Mutations in a minibinder against a Rhodococcus cupin domain protein

The binder covers a surface of the Cupin 2 conserved barrel domain-containing protein from Rhodococcus that comprises a helix, a proline-rich loop, the C-terminal tail and adjoining strands. Nothing here comes from an assay: all structures and effects on binding are model predictions.

Target sequence: MSTIHLERAGTGRRLSVPDAVVTVLSSGEHTGDAYEVMLVEAPCGTPPPLHSEPWPKTYHLLRGRILVLLDGEGCELAAGDTLTIAAGTVNTFSVLTDDAVFLLVCSGTGMSGFFTDLDALGEQHLPEDALMSRFGQIATRYGIRFAEEVSP

Starting binder, 72 residues: MKLSEIKKLALKFPGEDREIIRSALSFAISAYFKEERREKGDKPSDVEEVIELIREMQRLHREFMEELEKKQ

In silico complex, binder last:
Amino acid sequence: MSTIHLERAGTGRRLSVPDAVVTVLSSGEHTGDAYEVMLVEAPCGTPPPLHSEPWPKTYHLLRGRILVLLDGEGCELAAGDTLTIAAGTVNTFSVLTDDAVFLLVCSGTGMSGFFTDLDALGEQHLPEDALMSRFGQIATRYGIRFAEEVSP
Amino acid sequence: MKLSEIKKLALKFPGEDREIIRSALSFAISAYFKEERREKGDKPSDVEEVIELIREMQRLHREFMEELEKKQ
Repeated sequence: MSTIHLERAGTGRRLSVPDAVVTVLSSGEHTGDAYEVMLVEAPCGTPPPLHSEPWPKTYHLLRGRILVLLDGEGCELAAGDTLTIAAGTVNTFSVLTDDAVFLLVCSGTGMSGFFTDLDALGEQHLPEDALMSRFGQIATRYGIRFAEEVSP
Repeated sequence: MKLSEIKKLALKFPGEDREIIRSALSFAISAYFKEERREKGDKPSDVEEVIELIREMQRLHREFMEELEKKQ
């Protein structure tokens, strides 16, 4: 792990997912699978469903405003703000401006793996039942769980 | 996809694949609301509106899962 890796602006691996374009800036291959740094460009829109991941996440906002929802609570982030959530925290995010750009830092390689599989699934003209099933299989593979019950 | 079609598709999934069904339903419900709001030009910027949208998605998800359990 003595080798440095410099990623120039605009050169990272880009992944298209339903809610954003994700660019991998520092990958597990450069950090020994310890963590990854991704750039997220997201439009205003309907947030993803509330979910949890088995790894911690850090958001660092670069442009725009987002709301990070934590099971009925919200933390608004503006440029320069940083929010870290622990593994297993039920969360989603919503873009409050026309778009937003933020860094997403996650331990391990699971987050980029999930985004990679979603990118591969793509916006194809698959029958919708197949698309639903494939998404469910991918989420389960990475231990991503969706919250559907009221927490006590 | 219409909400009625999402519900029909979810009823076809076997009960032993519950986590896959749960995730698939979450995806489909979210995609439905994303498409409908996009078509109407709705851009929620109010925190309370976003929270209510999330609660509505959770309500529908719970309803669909309960119907699957009645088939057990």

The binder has three helices. The second runs along target Met132, Phe146 and Pro49, while the third lies against target Pro47 and the strands. Mutations always refer to the binder, and each variant is built on and compared with the working design, the best so far.

(1) The Lys40→Asn/Leu53→Val variant is predicted to bind far worse than the starting design. No reliable pose emerges. Lys40 has no steady contact, whereas Leu53 in helix 3 rests on target Thr46 and Pro47, which the shorter valine may fail to reach.

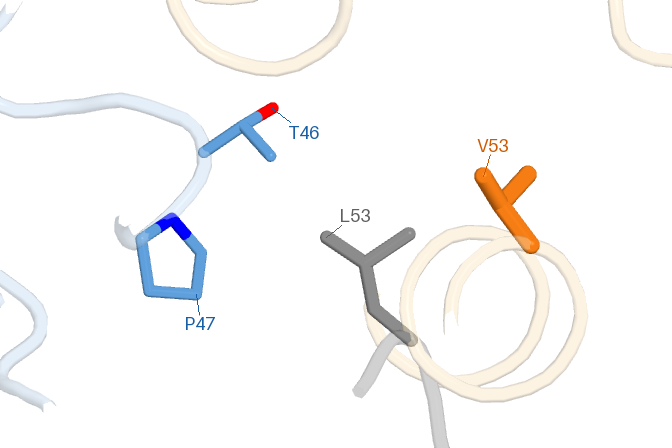
Leu53→Val overlaid on the earlier pose near target Thr46 and Pro47, with the old side chain gray, the new one orange and target residues blue. The close-ups each come from a single predicted structure, whose polar contacts are dashed; only those that persist from model to model count as bonds in the text.

(2) Introduced into this binder, Ser30→Arg/Arg62→Ser is a predicted improvement for binding. Ser30 in helix 2 touches only target Pro49. Arginine adds a salt bridge to target Asp19, a hydrogen bond to the Thr46 backbone and packing along the proline-rich loop. Position 62 only grazes the target either way, so Arg30 is the likelier cause. Both mutations enter the working design.

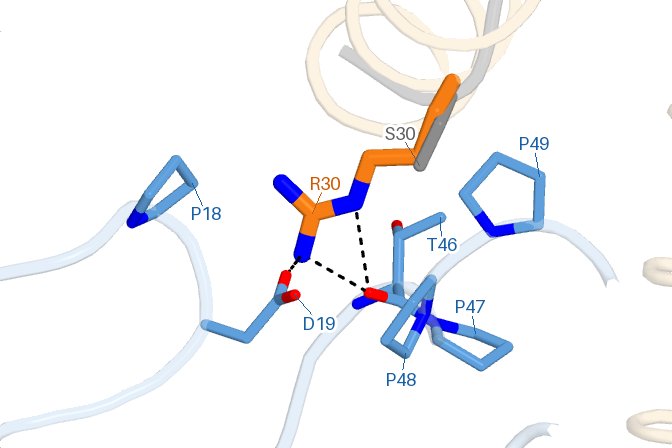
Ser30→Arg with target Asp19, Thr46, Pro47 and Pro49.

(3) Introducing Ser23→Ile/Ala24→Ile/Arg30→Asn/Lys34→Arg is expected to lower binding. Asn30 bonds to the target Pro47 backbone but gives up Asp19 and Thr46, and binder Arg34 takes over the salt bridge. Ile23 gains contacts and Ile24 stays on target Met132, yet binder Ile20 loses target Gln137 and Thr140. The added bulk may displace helix 2.

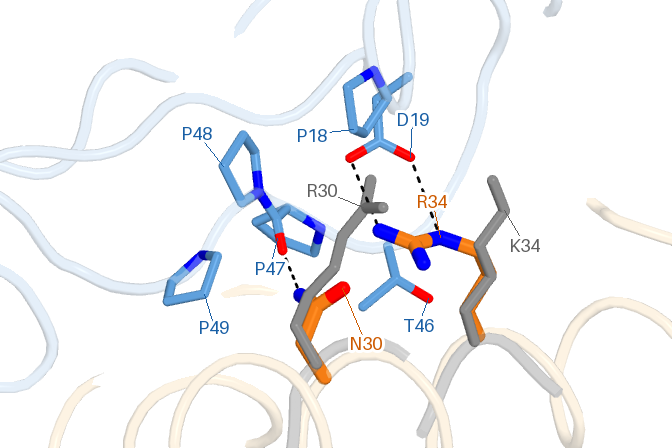
Arg30→Asn/Lys34→Arg with target Asp19, Thr46, Pro47 and Pro49.

(4) For Met1→His/Glu19→Trp, computed binding is far worse, and the complex has no dependable geometry. In the working design, Met1 lies against target Glu128 and Glu19 pairs with target Arg145. Tryptophan cannot form that salt bridge, although either mutation could be responsible.

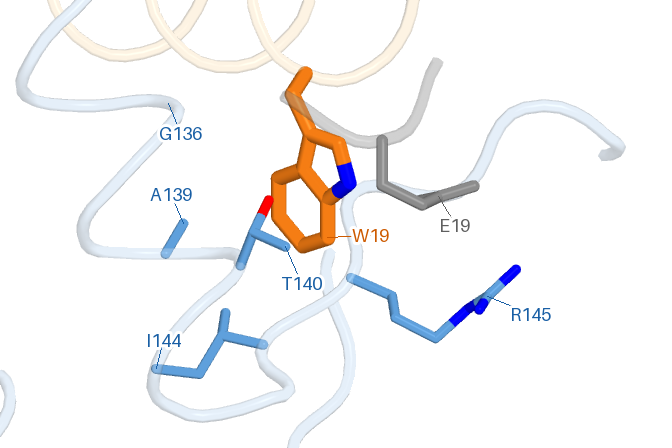
Glu19→Trp overlaid on the earlier pose near target Thr140, Ile144 and Arg145.

(5) Glu16→Pro/Phe27→Trp/Arg37→Tyr/Val47→Ile is a large predicted setback, leaving the binder's placement uncertain. Phe27 normally sits against target Leu131, Met132 and Phe135, a hydrophobic patch that tryptophan may fit poorly. Also replaced are Arg37, which bonds to target Gly45 and Thr46, Val47, which packs on target Leu67, Glu76 and Leu96, and Glu16, which has no steady partner.

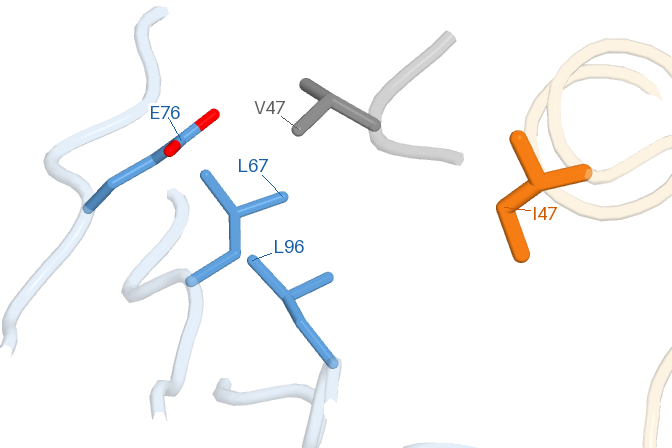
Val47→Ile overlaid on the earlier pose near target Leu67, Glu76 and Leu96.

(6) Introducing Ile20→Ser/Ser26→Ala/Phe27→Tyr/Phe33→Tyr is expected to lower binding sharply. The model finds no convincing pose. Serine removes much of the side chain covering target Gly136, Gln137 and Thr140, and Tyr27 would bring a hydroxyl to the hydrophobic patch. Ser26 lies on target Pro49 and Phe146, while Phe33 is peripheral. The four effects cannot be separated.

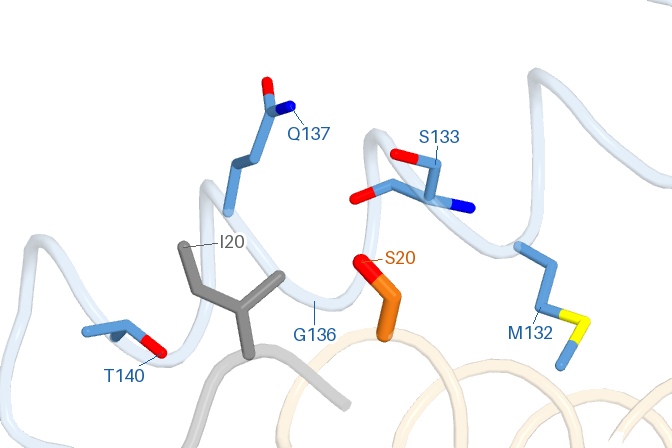
Ile20→Ser overlaid on the earlier pose near target Gly136, Gln137 and Thr140.

(7) The Arg30→Gln/Leu53→Val variant is predicted to bind far worse and has no settled pose. Neutral glutamine cannot keep the salt bridge to target Asp19, and valine shortens the side chain resting on target Pro47. Both changes plausibly loosen the hold on the proline-rich loop.

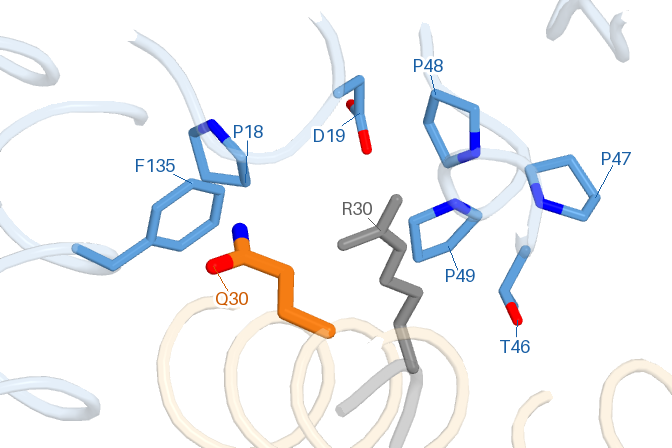
Arg30→Gln overlaid on the earlier pose near target Asp19, Thr46 and Pro49.

(8) In this binder, Pro44→Ala/Val47→His is a major predicted setback, with no trustworthy complex. Pro44 touches target Cys44 and probably stiffens the loop before helix 3. Val47 meets target Leu67 and Leu96, where a larger, polar ring may be hard to accommodate.

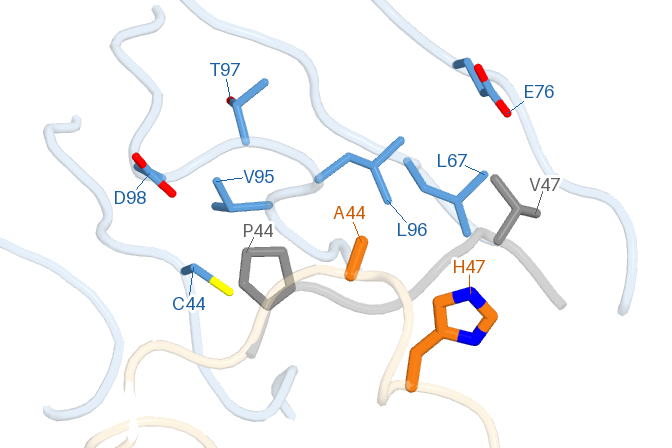
Pro44→Ala/Val47→His overlaid on the earlier pose near target Cys44, Leu67, Glu76 and Leu96.

(9) Introducing Arg22→Lys/Phe27→Asp is expected to reduce binding greatly. The binder cannot be placed reliably. Lysine retains the charge with which Arg22 pairs with target Glu148, but Asp27 replaces an aromatic ring with a carboxylate beside target Leu131, Met132 and Phe135. Burying that charge is the likelier problem.

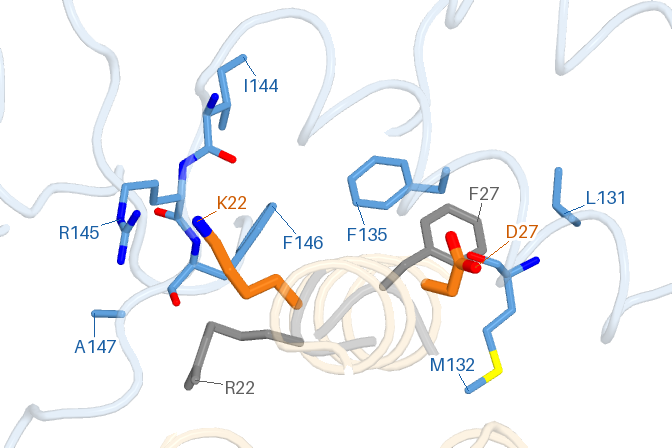
Arg22→Lys/Phe27→Asp overlaid on the earlier pose near target Leu131, Met132, Phe135 and Phe146.

(10) Computed binding of Met1→Glu/Asp42→Leu is far worse, again without a credible pose. Glu1 would put a negative charge beside target Glu128 and Asp129, which may repel it. Asp42 has no steady target contact at this stage, so any cost of its replacement is not explained by the contacts.

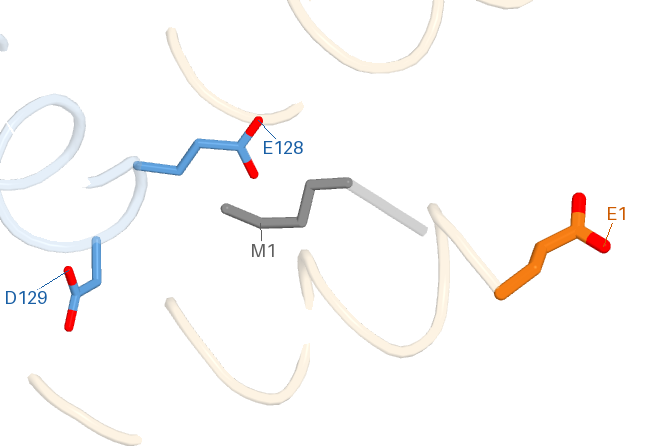
Met1→Glu overlaid on the earlier pose near target Glu128 and Asp129.

(11) Introduced together, Ile20→Thr/Ile54→Val is a predicted improvement. Thr20 keeps the packing on target Gly136 and Gln137 and adds hydrogen bonds to Thr140, while binder Glu16 now bonds to target Gln137. Threonine seems suited to this polar end of the target helix, being branched like isoleucine but carrying a hydroxyl. Val54 preserves the contacts with target Pro47, Leu50, Leu69 and Thr92. Both mutations are carried forward.

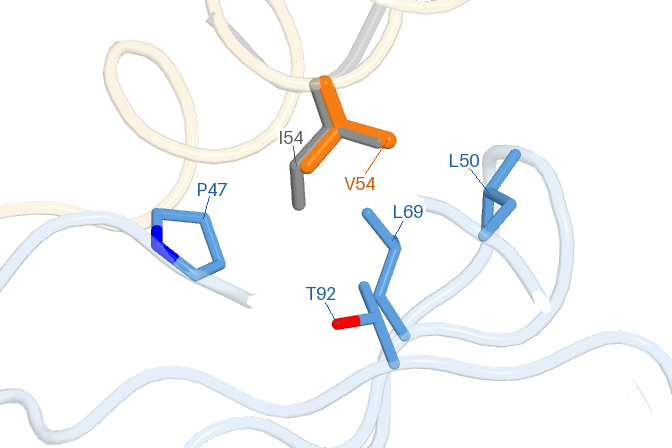
Ile54→Val with target Pro47, Leu50, Leu69 and Thr92.

(12) Introducing Leu9→Thr/Ser23→Ala/Ile51→Arg/Met57→Gln is expected to raise binding. Met57 only brushes the proline-rich loop, whereas Gln57 bonds to the target Pro47 backbone. Ala23 touches target Gly136 as well as Phe146, and Thr9 and Arg51 keep their predecessors' partners. The new hydrogen bond and close fit may both contribute, and all four mutations join the working design.

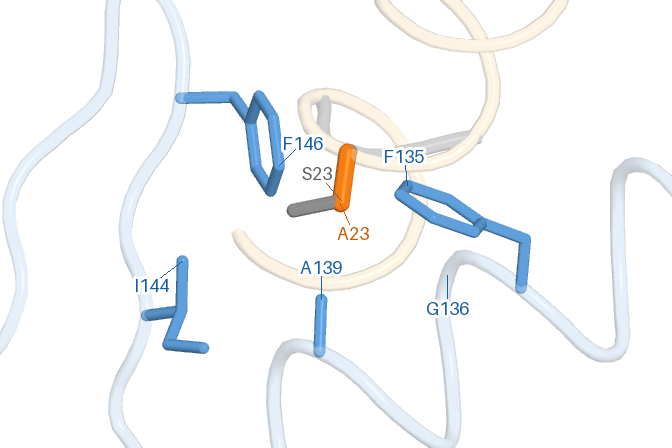
Ser23→Ala with target Gly136 and Phe146.

(13) The Ser26→Ala/Ser45→Lys variant is predicted to bind better and becomes the working design. Ala26 remains on target Pro49 and Phe146, and Lys45 has no steady contact. Alanine favors helix formation and probably suits these nonpolar rings, which suggests it was not the main liability in variant 6. Elsewhere, binder Asp42 gains contacts with target Gly45 and the Thr46 backbone.

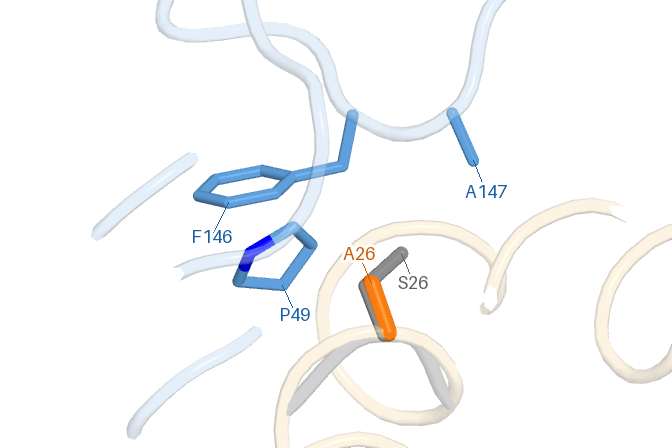
Ser26→Ala with target Pro49 and Phe146.

(14) Lys2→Thr/Leu25→Val is a roughly neutral change for predicted binding, so the working design stands. Position 2 makes no steady contact, and either residue at 25 only skims target Met132. Their marginal role at the interface probably explains the tolerance.

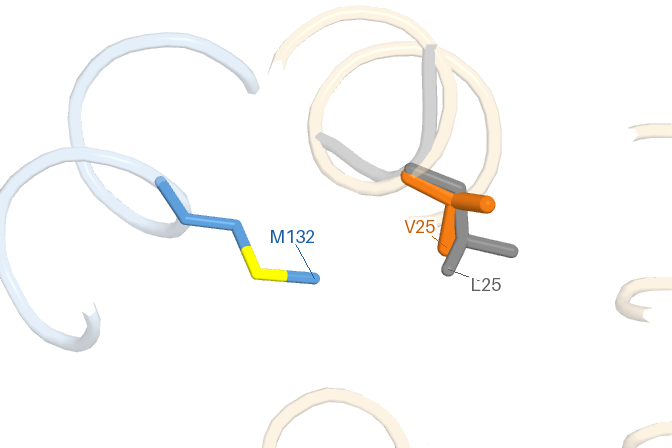
Leu25→Val with target Met132.

(15) Introducing Ala24→Glu/Leu53→Tyr is expected to lower binding. Glu24 bonds to target Ser133 but abandons Met132, while binder Phe13 also loses Met132 and Thr20 loses its backbone bond to target Thr140. Tyr53 keeps target Pro47 and adds Thr46. The new contacts apparently do not compensate for poorer seating on the target helix.

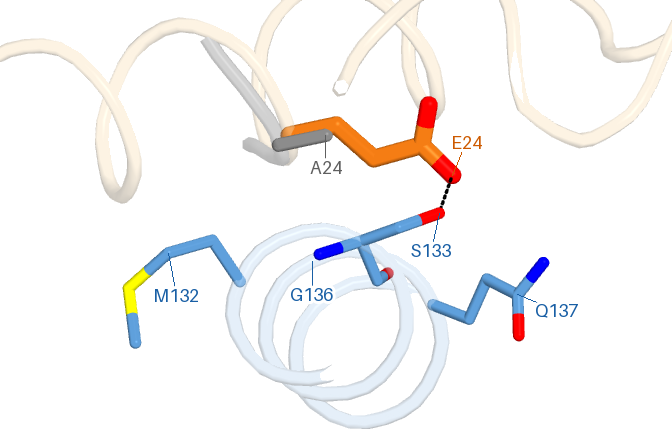
Ala24→Glu with target Met132, Ser133 and Gly136.

(16) For Ala23→Lys/Arg37→Gln, predicted binding is far worse. Lys23 extends to target Ala139, Thr140 and the Ile144 backbone, and Gln37 bonds to target Thr46. However, binder Glu19 loses its salt bridge to target Arg145. A long, positive side chain at 23 may disturb that pairing, though the contacts explain the size of the drop only in part.

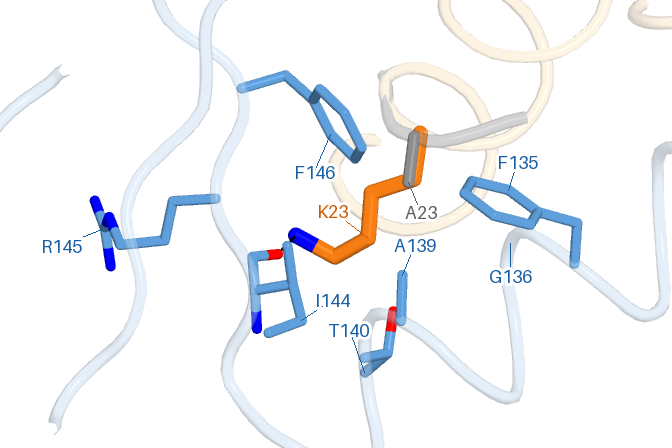
Ala23→Lys with target Ala139, Thr140, Ile144 and Phe146.

(17) In this binder, Met1→Lys/Glu19→Asp/Leu25→Tyr/Val50→Pro is a large predicted setback. Lys1 largely withdraws from target Glu128 and Asp129 despite its complementary charge, suggesting that charge alone does not govern this position. Asp19 of the binder keeps the salt bridge to target Arg145 but not the packing, and Tyr25 has no steady contact. Pro50 still touches target Ser94 but may distort helix 3.

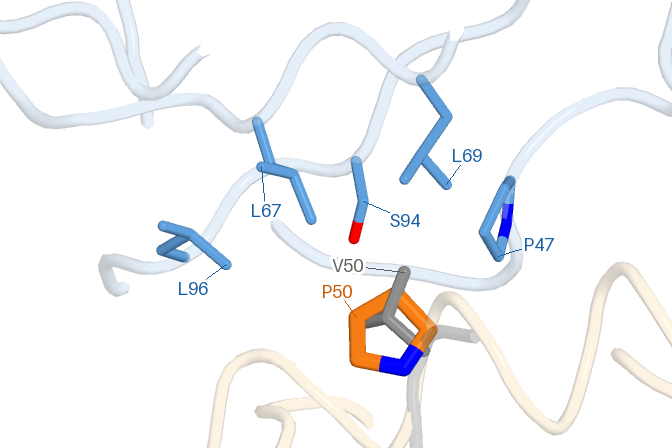
Val50→Pro with target Leu67, Leu69 and Ser94.

(18) Introducing Ala10→Ser/Phe13→Val/Asp42→Glu/Arg51→Phe is expected to lower binding severely, and no dependable pose results. Ala10 is marginal, but valine removes the ring lying on target Met132 and Ser133. The longer Glu42 may misalign the hydrogen bonds to target Thr46, and Phe51 places a rigid ring where arginine meets target Leu69. No single cause is isolated.

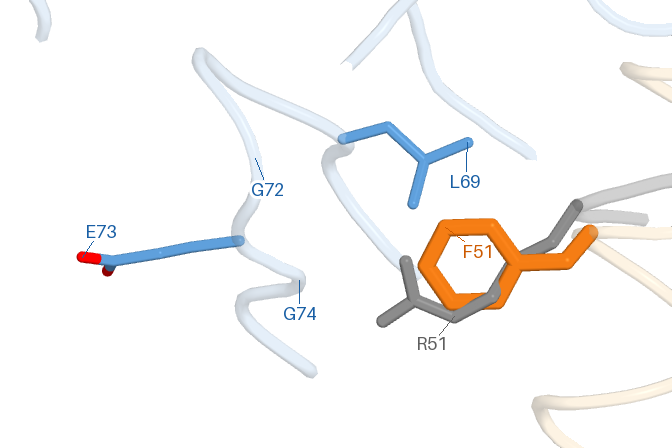
Arg51→Phe overlaid on the earlier pose near target Leu69 and Glu73.

(19) The Ala23→Val/Asp42→Leu variant is predicted to bind far worse. Leu42 loses the packing on target Gly45 and the hydrogen bonds to Thr46. Val23 adds target Gly136 and Ala139, but binder Met1 and Glu19 give up contacts, consistent with a shift forced by extra bulk.

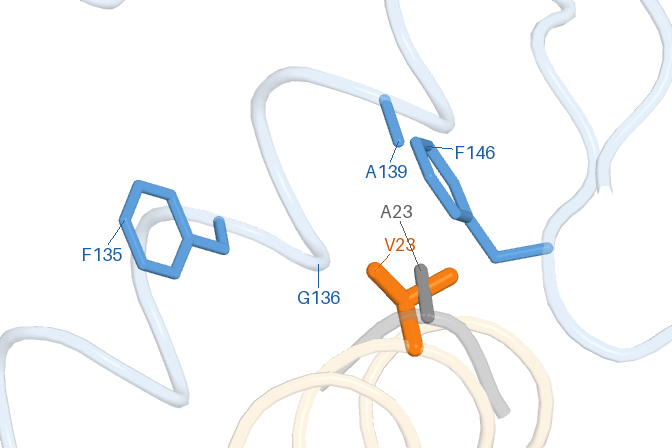
Ala23→Val with target Gly136, Ala139 and Phe146.

The best design overall is variant 13, which carries the mutations of variants 2, 11, 12 and 13. Its predicted binding is far better than that of the starting design, and its interface is modelled with confidence.

Final binder: MKLSEIKKTALKFPGEDRETIRAALAFAIRAYFKEERREKGDKPKDVEEVRELVREQQRLHSEFMEELEKKQ

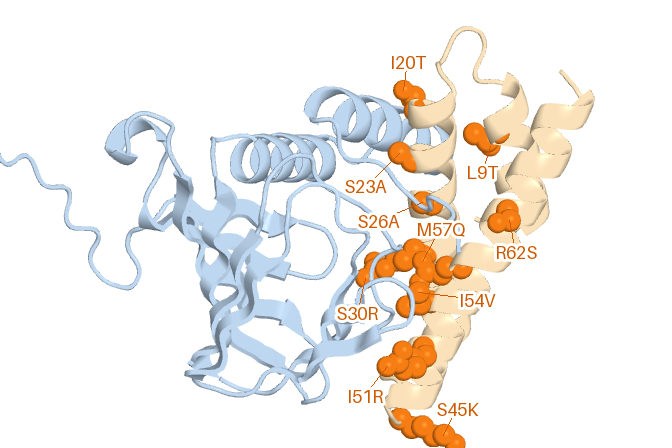
The final complex, with the target pale blue, the binder pale orange and side chains that differ from the start as orange spheres.

Because every variant combines mutations, preferences at single positions remain inferences. The predictions favor a hydrophobic core in which binder Phe27 meets target Leu131, Met132 and Phe135, with binder Phe13 also covering Met132. Around it they favor small side chains: alanine at 23 against target Phe146, at 24 against Met132, and at 26 against Pro49 and Phe146.

At the margins they favor polar groups with a specific partner. Binder Arg30 pairs with target Asp19 and binder Glu19 with target Arg145, while Thr20, Asp42 and Gln57 hydrogen-bond to target Thr140, Thr46 and Pro47, respectively. Aliphatic Leu53 and Val54 in helix 3 cover target Pro47, with Val54 also reaching Leu50 and Leu69.

The predictions argue against enlarging positions 23 or 24, placing proline within helix 3, and replacing Met1, Phe27, Arg30, Asp42, Val47 or Leu53 with any of the residues tried. Extra contacts at one position appear to be of little value when they come at the expense of established ones elsewhere.